# Mutating a minibinder against a Spirosomataceae four helix bundle protein

The target was a four helix bundle protein from Spirosomataceae.

Target sequence: MNDSTPSKTQDEFAEMLFQRIKSFGLRCIPVCDNLFQKSLSAKNIAGQLVRSSASSVANYRAARRSRSSKEFFAKLSIVIEELDESLFWLEYSIDANFHQESKLKNLIDEGSEILKILSKSRKTVGDALQRKNNLPD

Starting binder sequence: SILEEAIEFLDSLEGVDEEFLELVKDFLRELAKYPELEPFIKDFLEKIKEEPTEENIVAMIIAMIQGGDGIEKIIEEIKNN

Computed backbone of the complex, before any changes:
């Protein structure tokens, strides 16, 4: 299945980022399971977190299949929103005293790093789209 | 060559995983096989010099392969020839 075509390294970078996002989403599951055991409000936070984190993974997979920079920009925007919401619920669970910061710090740091990567990619794509609109054909 | 300049810069970076940097260099070597893609390598080098972090390098590569700055068209054109 592996081939020495130019697209091989492109696939590796896209897959590497996808696996990071997927790993983040999967690591949120035990956090959600723990929250589910606590209180009604903690169960609600768990529901929000599992939904947003899984959505970020699914939407990035869809973004990889984009056929245009406009489509990629739009789908990446959704991923960014869902990931940012996931980070909010993680931090909110700490602020509500459902989790210790020390237990979630590495997960939040990884999610934050992924968010920075996605945001820089979207900005670069957006800047390129703006240049296309400003150039004469 | 712009490829040699980019590889030299990547080799000078500290605090970035060496296995990751080798993957980046391999990607650039594949692009350099096609003269039409040299402007993308040059733009990439300029952008990573501004912020020489692993996160920015990943971000610029993803934007290049998915963002459609002409690279997708050029690669498809090459595949059809």
């Amino acid at each position: 299945m592996n081939d020495s075509t130019p697209s091989k390294t492109q696939d590796e970078f896209a897959e590497m980022l996808f696996q990071r996002i997927k790993s983040f989403g999967l690591r949120c599951i035990p956090v959600c399971d723990n929250l589910f055991q606590k209180s009604l409000s903690a169960k609600n936070i768990a529901g929000q977190l599992v939904r947003s984190s899984a959505s970020s993974v699914a939407n990035y997979r869809a973004a990889r299949r984009s056929r245009s920079s406009k489509e990629f920009f739009a789908k990446l925007s959704i991923v960014i929103e869902e990931l940012d919401e996931s980070l909010f619920w993680l931090e909110y669970s700490i602020d509500a005293n459902f989790h210790q910061e020390s237990k979630l710090k590495n997960l939040i740091d990884e999610g934050s790093e992924i968010l920075k990567i996605l945001s820089k990619s979207r900005k670069t794509v957006g800047d390129a789209l703006q240049r296309k609109n400003n150039l004469p054909d | 060559s712009i490829l040699e300049e980019a590889i030299e810069f990547l080799d000078s970076l500290e605090g970035v995983d060496e296995e990751f940097l080798e993957l980046v260099k391999d990607f650039l070597r594949e692009l350099a096989k096609y003269p039409e893609l040299e402007p993308f390598i040059k733009d990439f080098l300029e952008k990573i010099k501004e912020e020489p972090t692993e996160e920015n390098i990943v971000a610029m590569i993803i934007a290049m392969i998915q963002g459609g700055d002409g690279i997708e068209k050029i690669i498809e054109e090459i595949k059809n020839n």

None of these binders was made or assayed; all structures and binding effects are predictions.

## V58→L

V58→L, in binder helix 4, increased predicted affinity. Valine had packed against target I117 alone, whereas leucine reached both I117 and F13, suggesting that its extra carbon helped bridge the two hydrophobic side chains. Elsewhere, binder Q66 gained a hydrogen bond to target Y60. This mutant became the baseline.

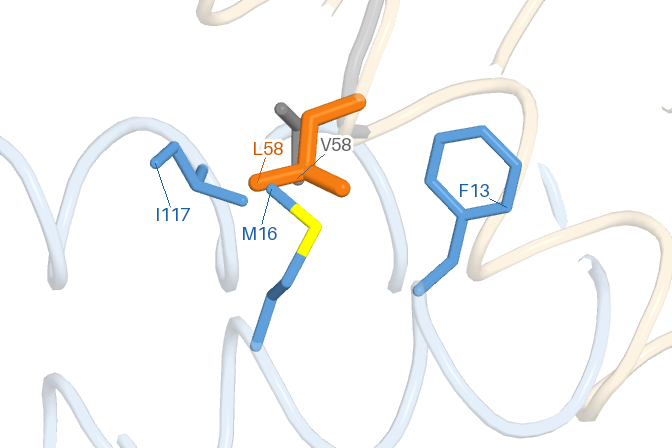
V58→L beside target F13, M16 and I117, with the old side chain gray, the new one orange and target residues blue. Dashes in these pictures mark polar contacts in a single prediction; the description keeps to bonds found in a majority of the models.

## L58→Y

The predicted effect of L58→Y was negative. Tyrosine lay against target M16, L17 and I117 and hydrogen-bonded to the backbone of F13 and L17, but binder N56 and M60 both lost contact with target K120. The large ring may have disturbed the seating of helix 4. Leucine stayed.

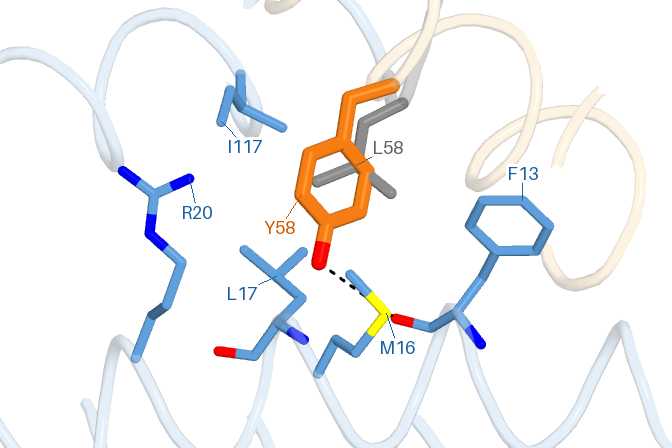
L58→Y with target F13, M16, L17, R20 and I117.

## Q66→I

Predicted affinity decreased sharply with Q66→I, in the loop after binder helix 4. Isoleucine preserved the packing against target R64 and F72 but could not make glutamine's hydrogen bond to target Y60. A bulky, β-branched side chain with no polar group to compensate may have fitted this loop poorly. The mutation was dropped.

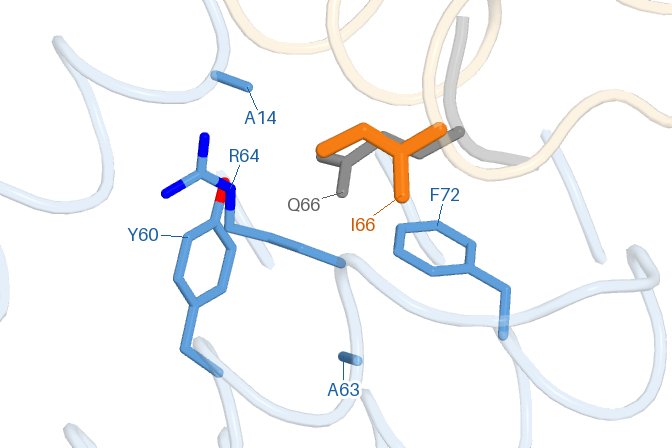
Q66→I among target A14, Y60, R64 and F72.

## E72→N

E72→N, in binder helix 5, had a positive predicted effect. Glutamate had rested against target Q10, which the shorter, neutral asparagine only grazed. Removing a charge there may have helped, though the contacts did not explain the gain. N72 joined L58 in the baseline.

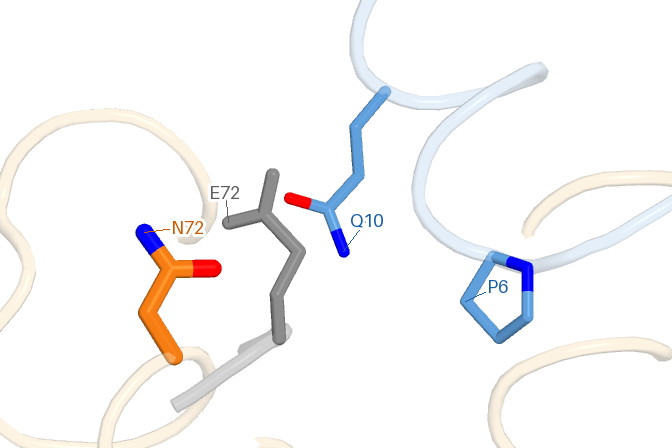
E72→N near target P6 and Q10.

## E55→A/A59→V

Together, E55→A/A59→V in binder helix 4 greatly decreased predicted affinity. E55 had touched target I117 while lying near the like-charged E113. A59 had nestled against target I117 and K120, with a backbone hydrogen bond to S121. The mutant could not be placed reliably on the target. Valine may have crowded a site sized for alanine, but neither mutation was tried alone. Both were discarded.

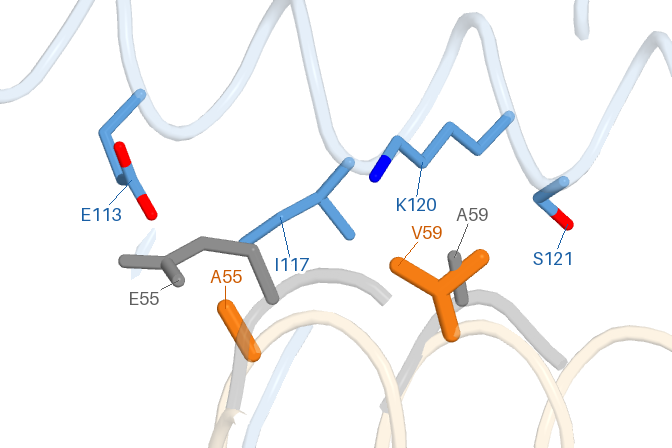
E55→A/A59→V with target E113, I117, K120 and S121.

## V24→K

With V24→K, in binder helix 2, predicted affinity decreased. Lysine still touched target F13, as valine had, but binder A63 lost its contact with target S121. A compact nonpolar group probably suited the phenyl ring better than a flexible, charged one. Valine was retained.

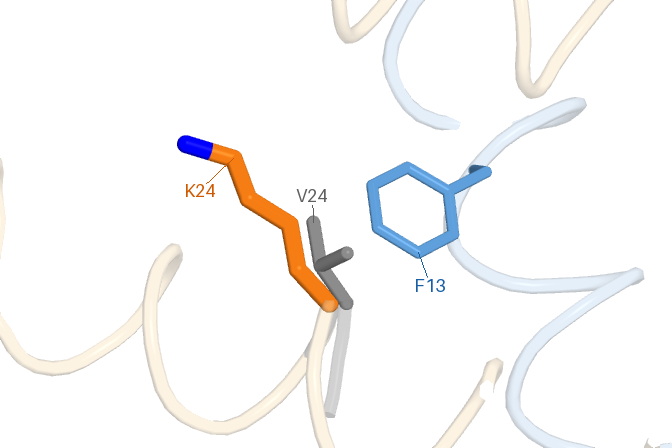
V24→K next to target F13.

## I61→V

I61→V, in binder helix 4, had a negative predicted effect. Both side chains contacted target F13, so no partner was lost. With one less carbon, valine plausibly covered the ring less fully. The baseline kept isoleucine.

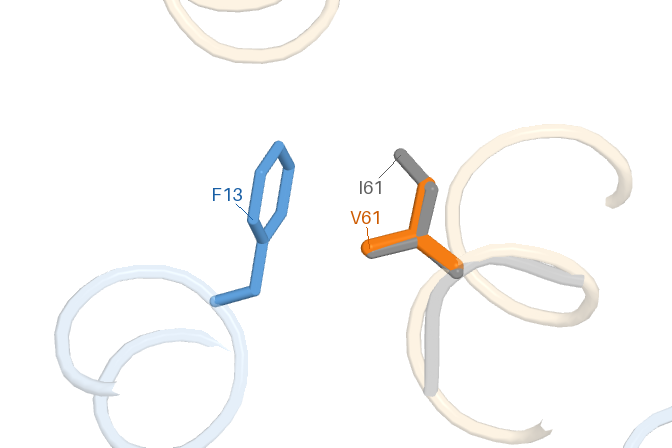
I61→V beside target F13.

## F20→Y/Y34→R

The double mutation F20→Y/Y34→R decreased predicted affinity. In binder helix 2, Y20 kept phenylalanine's contacts with target F13 and M16, while loop position 34 had no lasting contact before or after. Binder I75 also gained a contact with target Q10. The added hydroxyl may have been costly beside nonpolar partners, or arginine may have affected the binder's fold. Neither was kept.

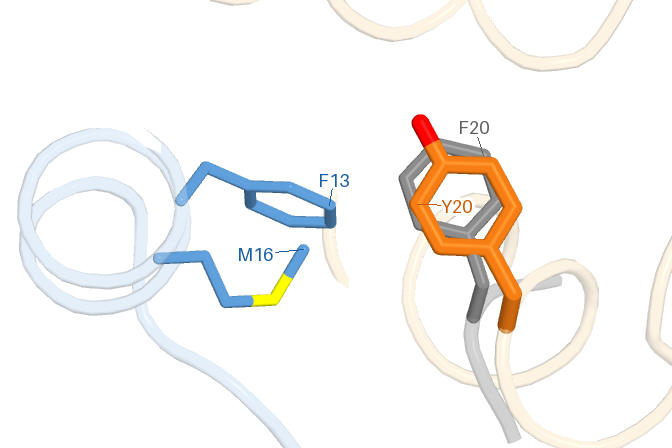
F20→Y with target F13 and M16.

## E55→L/G67→Y

For E55→L/G67→Y, the predicted effect was strongly negative. In binder helix 4, leucine removed the like-charge pairing with target E113 and packed against K116, I117 and K120. In the following loop, glycine had only brushed target S69, F72 and V125, whereas tyrosine leaned on A128. Binder I62 also reached target S121, and binder N72 hydrogen-bonded to target Q10.

However, binder Q66 lost its hydrogen bond to target Y60, and binder D69 lost both its hydrogen bond to target S69 and its salt bridge to target K132. These loop interactions apparently outweighed the gains. Tyrosine was the nearer suspect, though its effect was not isolated. The baseline stood.

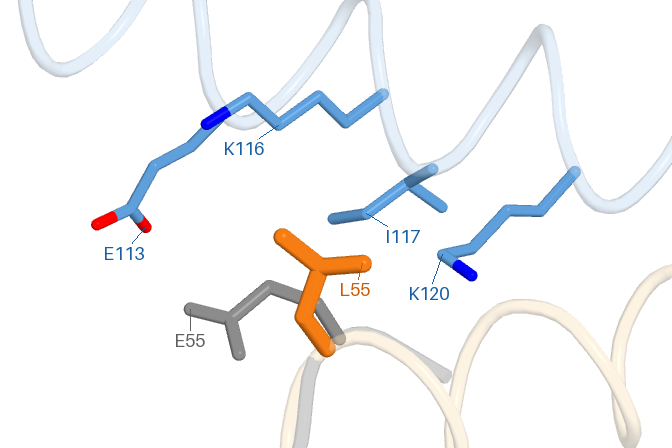
E55→L among target E113, K116, I117 and K120.

## K33→Y

K33→Y, in binder helix 2, left predicted affinity essentially unchanged. Neither residue held a consistent contact with the target, and a hydrogen bond that appeared between binder N72 and target Q10 brought no evident benefit. The mutation was not carried forward.

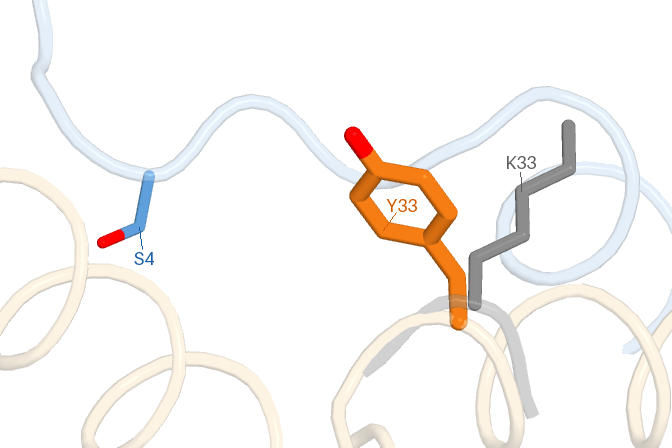
K33→Y shown with target S4.

## F20→I/L58→W

Predicted affinity decreased with F20→I/L58→W. In binder helices 2 and 4, both original residues had touched target F13, and neither replacement did. I20 retained target M16, while W58 lay against target M16, L17 and I117. Binder I75 gained target P6, but binder M60 lost target K120, as it had with tyrosine at 58. Uncovering F13 and crowding helix 4 were both plausible causes. The pair was set aside.

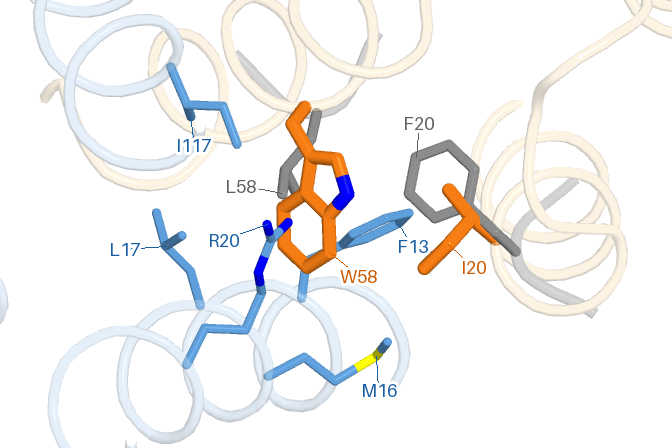
F20→I/L58→W with target F13, M16, L17, R20 and I117.

## Q66→G/N81→Q

Q66→G/N81→Q increased predicted affinity. Binder Q66 had packed against target A14, R64 and F72 and hydrogen-bonded to Y60, whereas glycine only skimmed F72. The binder shifted on the target, and its I75 gained a contact with target P6. Position 81, the binder's C terminus, made no persistent contact in either form.

Glycine may have given the loop room to settle, which would fit the poor result with isoleucine, but a contribution from Q81 could not be excluded. The bond to target Y60 was evidently dispensable. Both mutations entered the baseline.

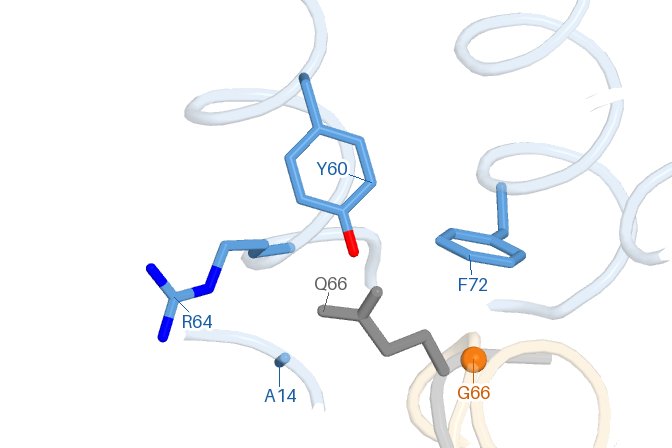
Q66→G among target A14, Y60, R64 and F72.

## A63→L

A63→L, in binder helix 4, caused a large decrease in predicted affinity. Alanine had sat against target S121 and T124, and with leucine no dependable binding arrangement emerged. The helices probably approached too closely here to admit a large side chain. Alanine remained.

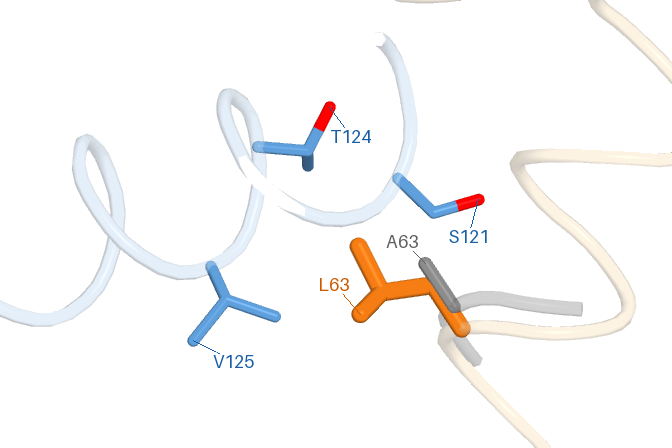
A63→L with target S121, T124 and V125.

## M60→Q

The predicted effect of M60→Q, in binder helix 4, was about neutral. Methionine had packed against target K120 and T124, while glutamine hydrogen-bonded to target Q10, on another helix. Binder K47 gained a hydrogen bond to target S7 and packing against Q10, and binder E36 came near the like-charged target E113. These new partners suggested a different placement, with gains and losses roughly balanced. The baseline kept methionine.

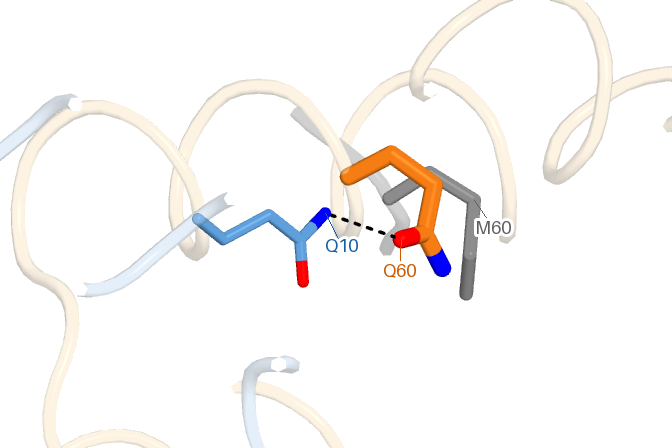
M60→Q near target Q10, with the old binder superimposed on the new pose.

## E54→R

Predicted affinity hardly moved with E54→R, in binder helix 4. Glutamate had made no stable target contact. Arginine approached target R20, another positive charge, and the binder changed position. Any repulsion seemed mild or was offset. The mutation was not adopted.

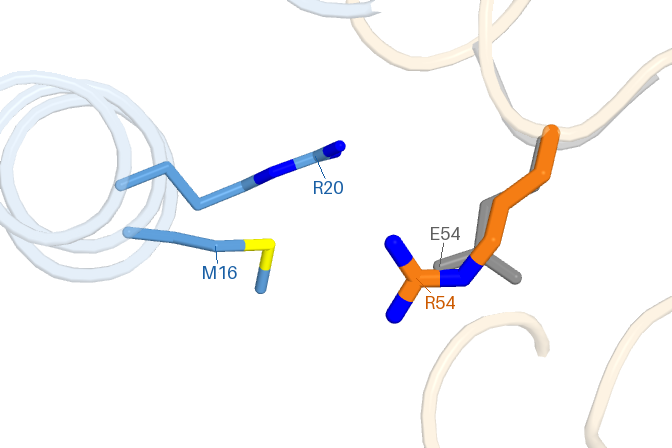
E54→R beside target M16 and R20.

## E54→R/M60→Q

Combining the two as E54→R/M60→Q made no appreciable difference to predicted affinity. The binder again moved, with its R54 near target R20. This time Q60 hydrogen-bonded to target T124, perhaps compensating for methionine's lost packing against target K120 and T124. The baseline was unchanged.

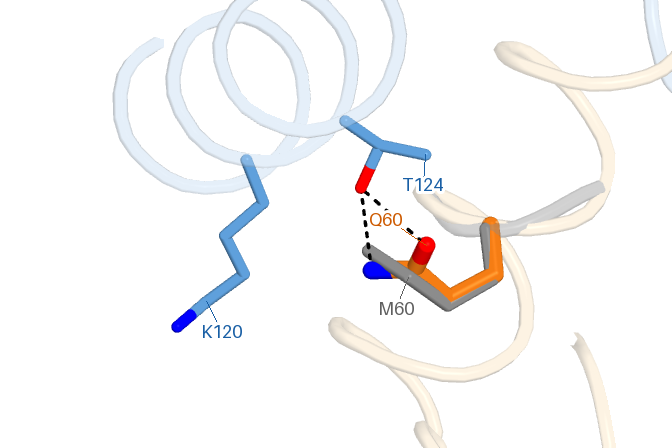
M60→Q with target K120 and T124.

## The final design and what the predictions favored

The best design carried V58→L/Q66→G/E72→N/N81→Q. Its predicted affinity was far higher than that of the starting binder, and its interface was modelled with confidence.

Final binder sequence: SILEEAIEFLDSLEGVDEEFLELVKDFLRELAKYPELEPFIKDFLEKIKEEPTEENILAMIIAMIGGGDGINKIIEEIKNQ

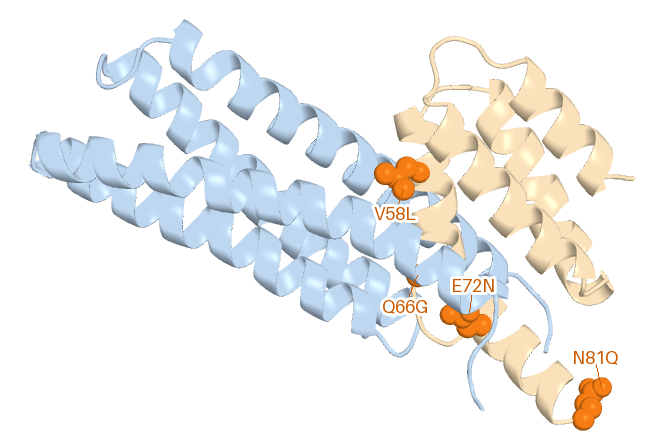
The final complex, with the target pale blue, the binder pale orange and side chains that differ from the start as orange spheres.

The predictions favored a hydrophobic enclosure around target F13, built from binder F20, L23, V24, F27, I61 and I62. Adding charge at 24 or trimming 61 was unfavorable. At binder position 58, against target I117, leucine did better than valine or tyrosine. Small residues appeared best where helix 4 met target I117, K120, S121 and T124: alanine at 63 and, less certainly, at 59.

Polar contacts bordered this core. Binder E51 and D69 formed salt bridges with target K120 and K132, respectively, and binder D69 hydrogen-bonded to target S69. Binder N72, preferred over glutamate, hydrogen-bonded to target Q10 in the final model. Binder positions 33, 54 and 60 tolerated the substitutions tried.

The predictions also leaned toward glycine at binder loop positions 66 and 67, although that evidence came from paired mutations. They argued against isoleucine at 66, and against added bulk that made new contacts at the expense of the F13 enclosure or the polar bonds of binder D69.